Reading substitutions in a minibinder against ribosome-binding factor A

The starting design was a 70-residue, three-helix minibinder modelled against ribosome-binding factor A from a Dehalococcoidia bacterium. Its first two helices lay across target strands, loops and helices, while the third reached toward the target's C-terminal region.

Target sequence: MTRRTDRINGVLRQEISKLLSHELNDPRLSGVVSITQVETSTDLRRARVYVSVLGDQQEKNTVLSGINSATRFMRRELGERLTIRYVPELSFVLDESLDEAERIFNLMDNLGTNGHSDGDNKG

Starting design: NILRKIRRTRRFLIYLFEEFSKDGSEEMKEQDLINIEKASKILRKLGKEAGKEKEVEAFIKVMRELVDAQ

This is the structural model for those sequences.
């Protein structure tokens, strides 16, 4: 049951991201917007879509407003592009985990400082 | 505060480069590249405003090098 929803979550994340990038020309959506997670209910009737937005709260609210106005279009496109029997109702929420001050990726420790100012030669 | 905006933009870029490095579809990588270019432009603008252009360019260069080494 959870394995089926995991597969659907991945497919929805990918297709919603594609629609946001390529199919929506709303100026409210022109900034940096990423779909970070999708949680689909076990009955497949609803999906919560987590959206990260680079910006202050006003910019985040503007993005949500643009996404919400496009929800009907996105559901129609998902229905046409996916092999699932029913397109879940989409609910978009902000994911603010990237804004947390203590979020540090280990990769940055390797990048941060040092003696690797190497010029051009990269592998 | 301009420095806070720089830190926020850097964190977003780290996330985007990490997502790009994962085994994802070509379409997801394309989306990540679009966002990387947009966020990099924002970071460069903030760096110019804060007098930190060199640090910003060094950061972006290192991130691109890590992705290319993948």
């Amino acid at each position: 049951m959870t394995r089926r929803t995991d597969r659907i979550n991945g497919v929805l994340r990918q297709e919603i991201s594609k629609l946001l990038s390529h199919e929506l020309n709303d100026p409210r959506l022109s900034g940096v917007v990423s779909i970070t997670q999708v949680e689909t209910s076990t009955d497949l009737r609803r999906a919560r879509v987590y959206v990260s937005v680079l910006g202050d709260q006003q910019e985040k609210n503007t993005v949500l407003s643009g996404i919400n106005s496009a929800t009907r279009f996105m559901r129609r496109e998902l229905g046409e592009r996916l092999t699932i029997r029913y397109v879940p109702e989409l609910s978009f929420v902000l994911d603010e985990s990237l804004d947390e001050a203590e979020r540090i990726f280990n990769l940055m420790d390797n990048l941060g400082t040092n003696g690797h100012s190497d010029g051009d030669n990269k592998g | 505060n301009i420095l806070r905006k720089i830190r926020r933009t850097r964190r977003f870029l780290i996330y985007l480069f990490e997502e790009f490095s994962k085994d994802g579809s070509e379409e997801m990588k394309e989306q990540d590249l679009i966002n990387i270019e947009k966020a990099s432009k924002i970071l460069r603008k903030l760096g110019k405003e804060a007098g930190k252009e060199k640090e910003v360019e060094a950061f972006i260069k290192v991130m691109r090098e890590l992705v290319d080494a993948q």

All structures and binding effects described here were computed, so however plausible, they remain unmeasured predictions. Each mutant was compared with the parent sequence, the best design up to that point. Substitutions always refer to the binder.

The p.Phe12Pro substitution in helix 1 was predicted to destabilize the complex severely. Phe12 had rested against target Val32, Ser34, Ser52, Val53, Leu54 and Leu98, and the mutant could not be placed reliably. Proline lacks both the broad ring and the backbone NH, so it probably compromised packing and helix together.

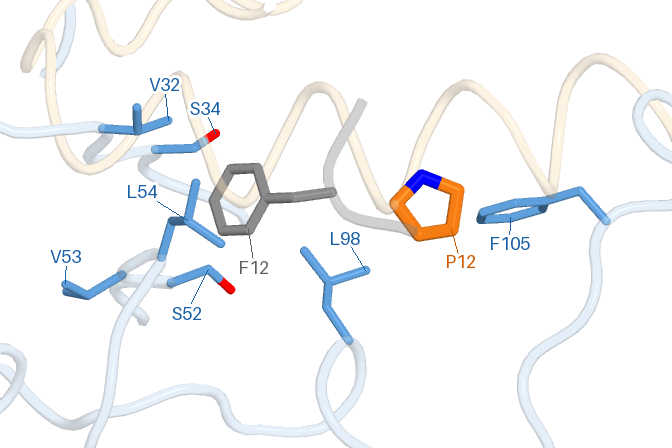
The p.Phe12Pro mutant overlaid on the earlier pose near target Val32, Leu54 and Leu98, with the old side chain gray, the new orange and target residues blue. Each close-up shows one of several predicted models, with close polar atoms joined by dashes; a bond that most other predictions lack is treated as absent in the text.

Computed binding went down sharply with p.Thr9Ile, also in helix 1. Thr9 had leaned on target Leu54, and the mutant found no dependable binding position. Isoleucine would seem a natural partner for leucine, and the contacts did not explain the loss.

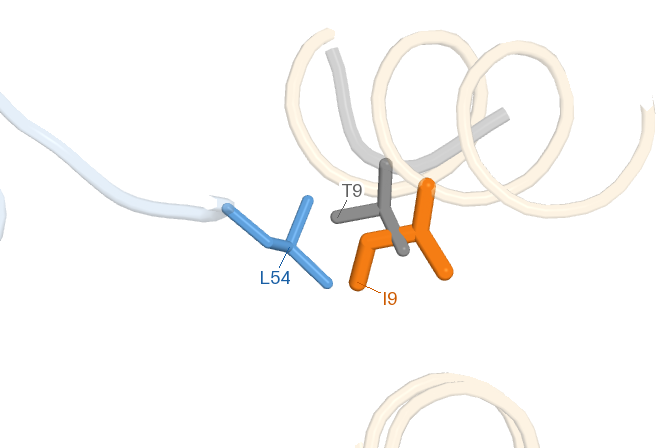
The p.Thr9Ile substitution beside target Leu54.

Together, p.Lys38Arg in helix 2 and p.Ala69Arg in helix 3 were computed to be unfavorable. Lys38 had hydrogen-bonded to the backbone of target Ser30 and Gly31 and touched Val32, whereas arginine kept only the Gly31 bond. The binder shifted, and its Met28 left target Ser17. Position 69 had no lasting contact either way, so the bulkier charged tip at 38 was the likelier, though unproven, cause.

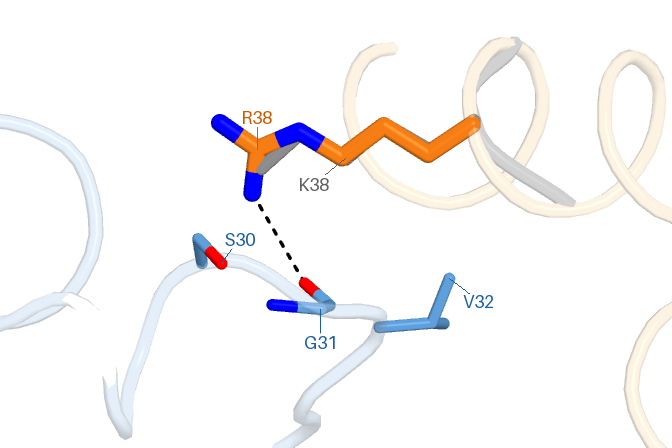
The p.Lys38Arg substitution near target Ser30, Gly31 and Val32, with the old binder overlaid on the new pose.

Predicted binding was improved by p.Glu27Val in helix 2. Glutamate had formed a hydrogen bond with target Gln14 and a salt bridge with Lys18, while valine simply sat against Gln14. The binder moved, bringing its Arg7 into a salt bridge with target Glu102 and its Met28 against target Arg13. Exposed polar pairs compete with water, so the new seating may have outweighed their loss. This mutant became the parent sequence.

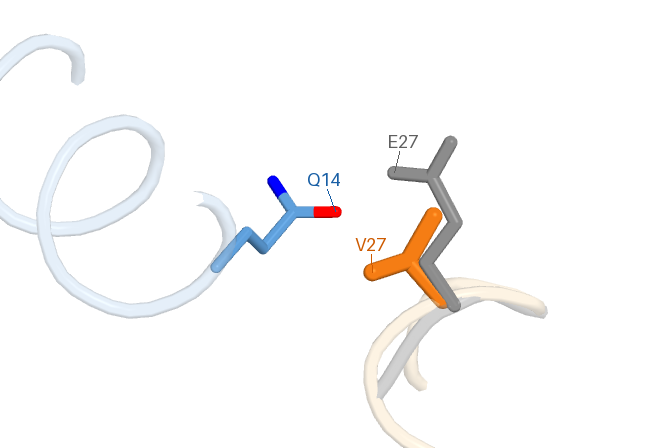
The p.Glu27Val substitution beside target Gln14, with the old binder overlaid on the new pose.

The pairing of p.Tyr15Phe in helix 1 with p.Gly24Glu in the following loop was predicted to boost binding. Phenylalanine kept tyrosine's contacts with target Thr36 and Leu98, and position 24 stayed free of the target. Binder Asp23 gained a salt bridge with target Arg13, while binder Arg7 and Arg8 lost their links to target Glu102 and the Gly55 backbone, respectively. Shedding a hydroxyl near leucine or adding negative charge to the loop could have helped. Both substitutions were carried forward.

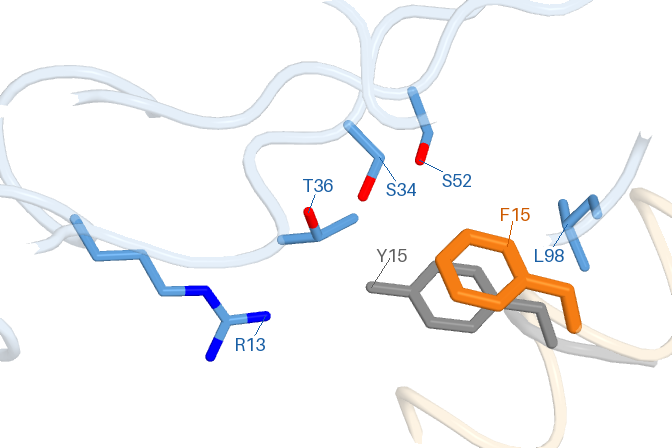
The p.Tyr15Phe substitution near target Thr36 and Leu98.

A mutant combining p.Thr9Ile with p.Met28Gln in helix 2 was computed to be strongly unfavorable. Isoleucine pressed more closely than threonine on target Leu54, but binder Arg8 lost Leu54 and Gly55, perhaps through crowding. Met28 had spanned target Arg13, Gln14 and Ser17; glutamine kept Arg13 and hydrogen-bonded to Ser17 but left Gln14. Since p.Thr9Ile had already fared badly alone, glutamine's share was unclear.

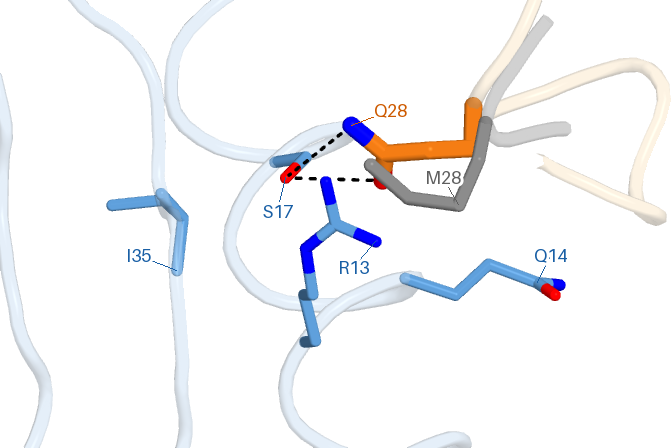
The p.Met28Gln substitution near target Arg13, Gln14 and Ser17.

With p.Phe15Tyr and p.Ser21Lys, both in helix 1, computed binding went down. The restored tyrosine kept target Leu98 and hydrogen-bonded to Ser34, but lost Thr36. Neither residue at 21 engaged the target. This agreed with a preference for phenylalanine at 15, although neither comparison changed that position alone.

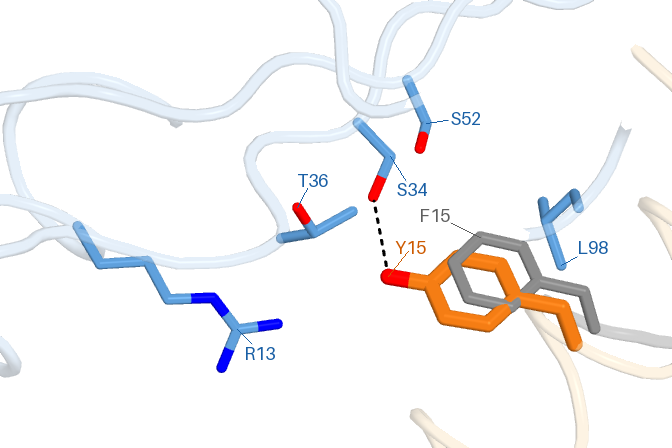
The p.Phe15Tyr substitution near target Ser34, Thr36 and Leu98.

The helix 1 substitutions p.Arg8Ile and p.Arg10Gln were predicted to diminish binding greatly. Arg8 had lain along target Leu54 and Gly55, whereas isoleucine touched Glu102 instead. Position 10 made no steady contact, and a renewed salt bridge from binder Arg7 to target Glu102 did not compensate. A short, branched side chain probably could not match arginine's reach to the loop.

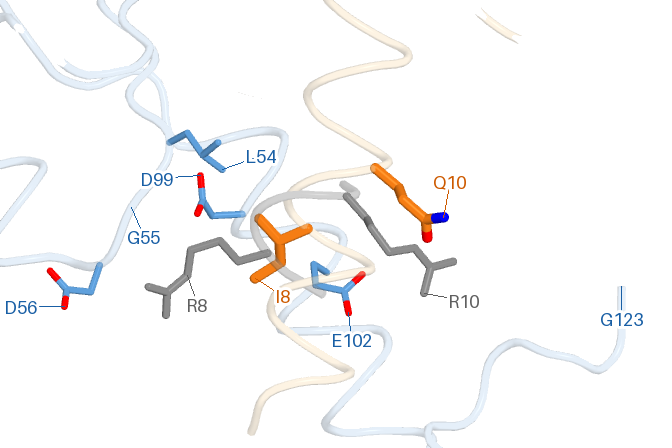
The p.Arg8Ile and p.Arg10Gln substitutions, with target Leu54, Gly55 and Glu102.

Nearby, p.Arg10Glu with p.Arg11Leu was predicted to stabilize the complex. Position 10 again stayed off the target, while leucine retained arginine's contacts with target Glu102 and Phe105. Binder Arg7 gained a salt bridge with target Asp109. Leucine may have suited the aromatic ring better, or glutamate may have eased repulsion within this arginine-rich helix. Both entered the parent sequence.

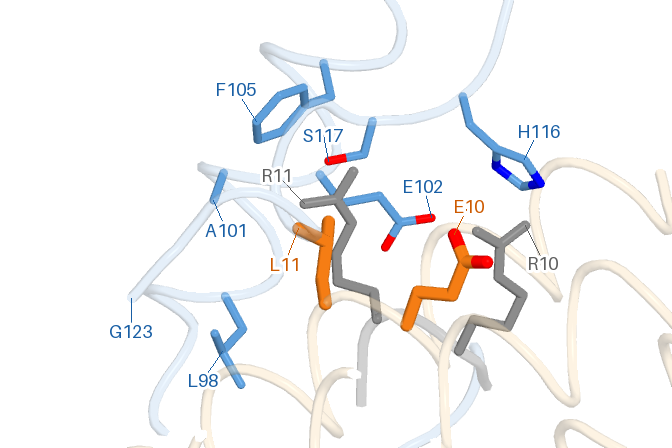
The p.Arg11Leu and p.Arg10Glu substitutions, with target Leu98, Glu102 and Phe105.

Predicted binding was greatly reduced by p.Glu10His with p.Lys38Tyr. Glu10 had had no steady target partner, while Lys38 had bonded to the backbone of target Ser30 and Gly31. No convincing placement emerged for the mutant. A rigid ring is a poor stand-in for a flexible amine reaching toward backbone carbonyls, though histidine may also have contributed.

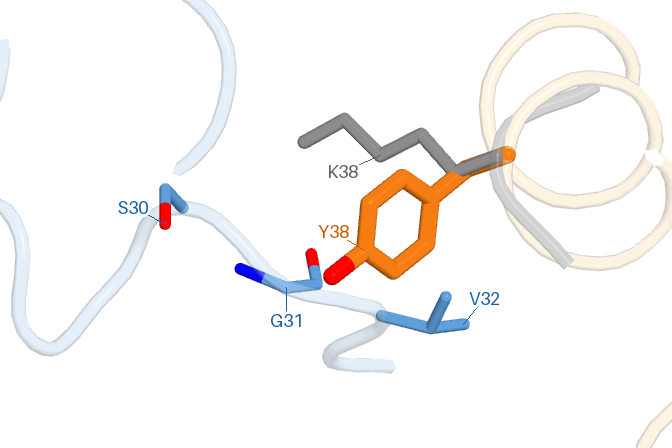
The p.Lys38Tyr substitution overlaid on the earlier pose near target Ser30, Gly31 and Val32.

In helix 1, p.Arg4Met with p.Phe12Tyr left predicted binding essentially unchanged. Methionine, like arginine, only grazed target Glu102 and Asn106. Tyrosine preserved the ring's contacts and added hydrogen bonds to target Ser34 and Ser52. Binder Phe15 and Asn35 also reached target Ser34, and binder Lys38 touched Val32. The new bonds may merely have repaid the cost of taking a hydroxyl out of water, and the parent sequence was kept.

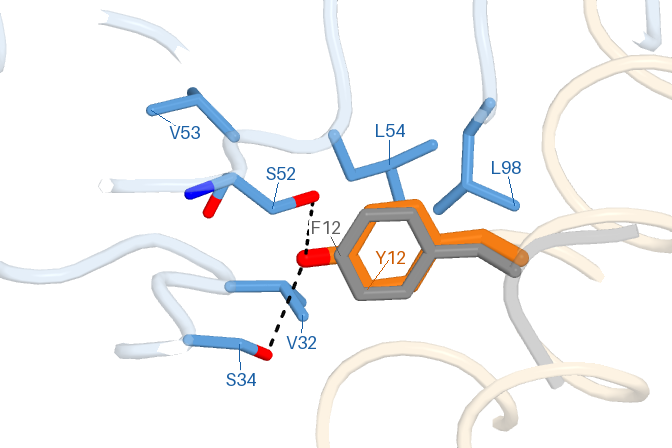
The p.Phe12Tyr substitution among target Val32, Ser34, Ser52, Leu54 and Leu98.

Computed binding went down steeply for p.Phe12Asn with p.Leu16Met, one helical turn along. Asparagine kept only target Leu54, and binder Arg8 and Thr9 lost target Gly55 and Leu54, respectively. Methionine settled against target Val32, which leucine had only brushed. That gain apparently could not offset a small polar residue replacing the ring.

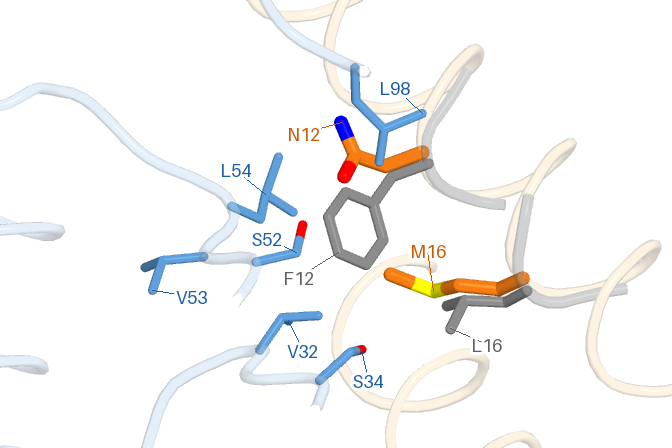
The p.Phe12Asn and p.Leu16Met substitutions near target Val32, Leu54 and Leu98.

The helix 2 substitution p.Asp32His was computed to be about neutral. Aspartate had made no lasting contact, and histidine just skimmed target Arg13, probably too lightly to matter. It was not retained.

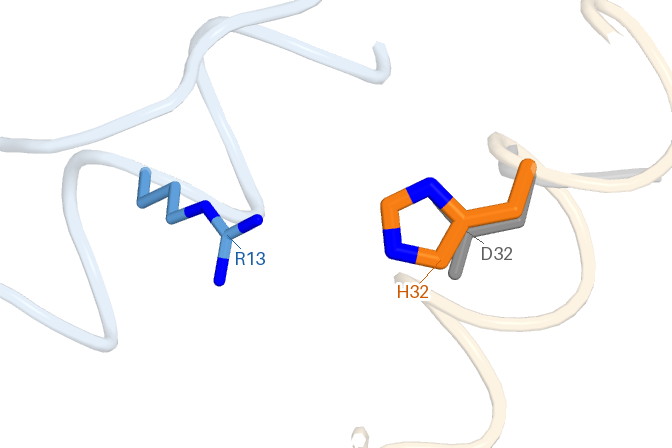
The p.Asp32His substitution beside target Arg13.

Predicted binding was practically unchanged by p.Arg4Phe, which was also left behind. Both side chains only brushed target Glu102 and Asn106, although binder Arg8 gained contact with target Asp56. At this polar rim, the ring seemed to have little to bury against.

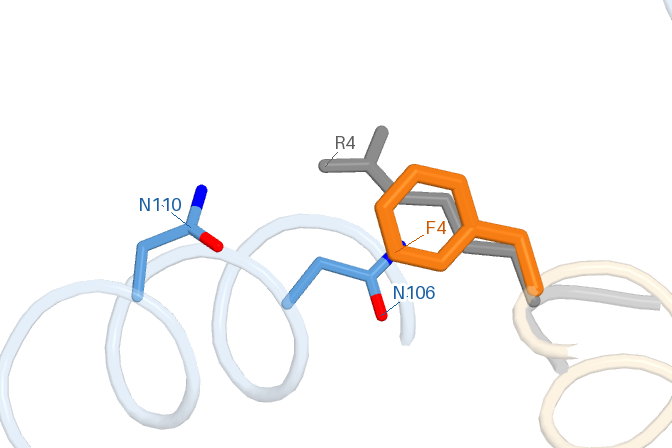
The p.Arg4Phe substitution near target Asn106 and Asn110.

The p.Thr9Pro mutant was predicted to destabilize the complex drastically. Threonine had touched target Leu54, and with proline the binder had no reliable docked position. Proline probably distorted helix 1, although the earlier isoleucine result suggested that this site was sensitive to more than helix breaking.

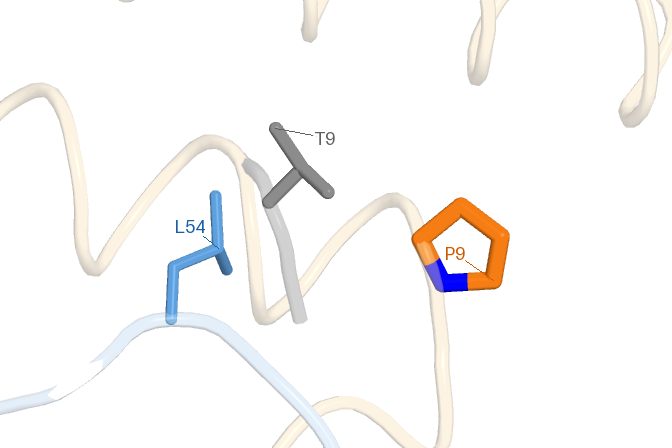
The p.Thr9Pro mutant overlaid on the earlier pose beside target Leu54.

Combining p.Arg4Thr with p.Asp23Gln in the loop made little difference to computed binding. Threonine kept only a faint contact with target Glu102, and glutamine reduced the salt bridge with target Arg13 to a light touch. That bridge appeared dispensable, perhaps because binder Glu19 also paired with Arg13. The parent sequence stood.

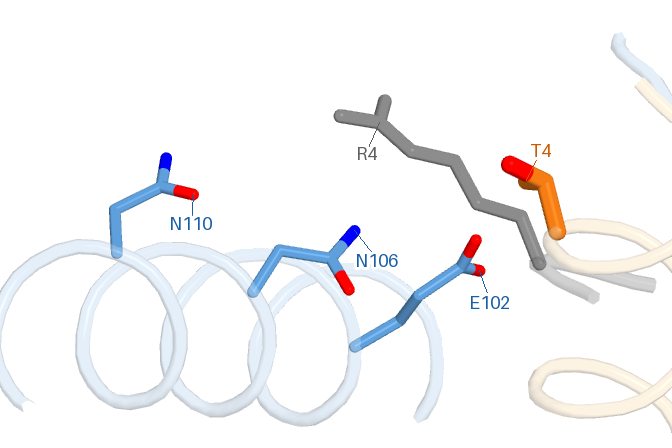
The p.Arg4Thr substitution near target Glu102, Asn106 and Asn110.

For p.Arg8Glu with p.Gln31Tyr in helix 2, predicted binding was heavily reduced. Arg8 had touched target Leu54 and Gly55 and formed a salt bridge with Glu102; glutamate left the loop and set like charges side by side. Tyrosine traded glutamine's hydrogen bonds with target Ser21 and His22 for one with the Val33 backbone, while resting on Ser17 and Ser21. Repulsion was a plausible cause, but the two effects were not separated.

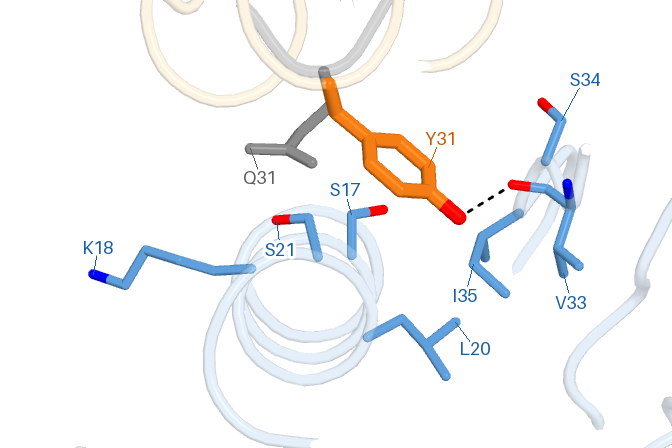
The p.Gln31Tyr substitution near target Ser17, Ser21 and Val33.

The best design overall carried p.Arg10Glu, p.Arg11Leu, p.Tyr15Phe, p.Gly24Glu and p.Glu27Val. Its predicted binding was greatly improved over the start, and its interface was modelled with confidence.

Final design: NILRKIRRTELFLIFLFEEFSKDESEVMKEQDLINIEKASKILRKLGKEAGKEKEVEAFIKVMRELVDAQ

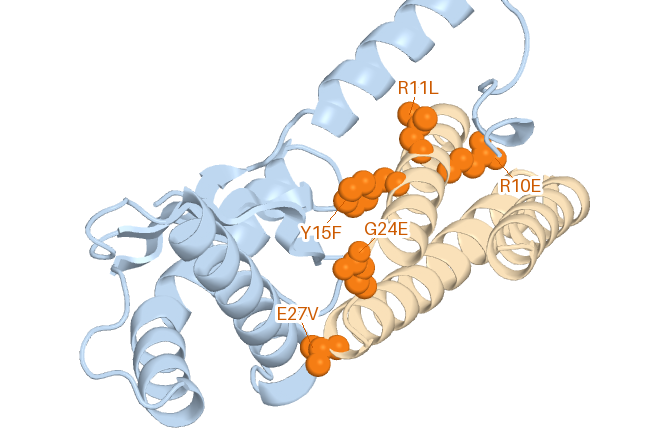
The final complex, with the target pale blue, the binder pale orange and side chains differing from the start as orange spheres.

For this target, the predictions favored a nonpolar face on binder helix 1: an aromatic ring at 12 against target Val32, Ser52, Val53, Leu54 and Leu98, and, on evidence from paired substitutions, phenylalanine at 15 by Thr36 and Leu98 and leucine at 11 by Phe105. Beside these, they favored binder Thr9 at target Leu54 and a long, positive side chain at 8 reaching the same loop and Glu102.

On helix 2, they favored valine over glutamate at 27, facing target Gln14 and Lys18. Less certainly, they supported keeping binder Met28 along target Arg13, Gln14 and Ser17, binder Gln31 at target Ser21 and His22, and binder Lys38 at the Ser30 and Gly31 backbone. Binder positions 4, 23 and 32 tolerated the changes tried.

The predictions argued against proline at 9 or 12, isoleucine at 9 and, more tentatively, a small polar residue at 12, a short or acidic one at 8, and bulkier replacements at 38. Extra hydrogen bonds did not by themselves promise better computed binding.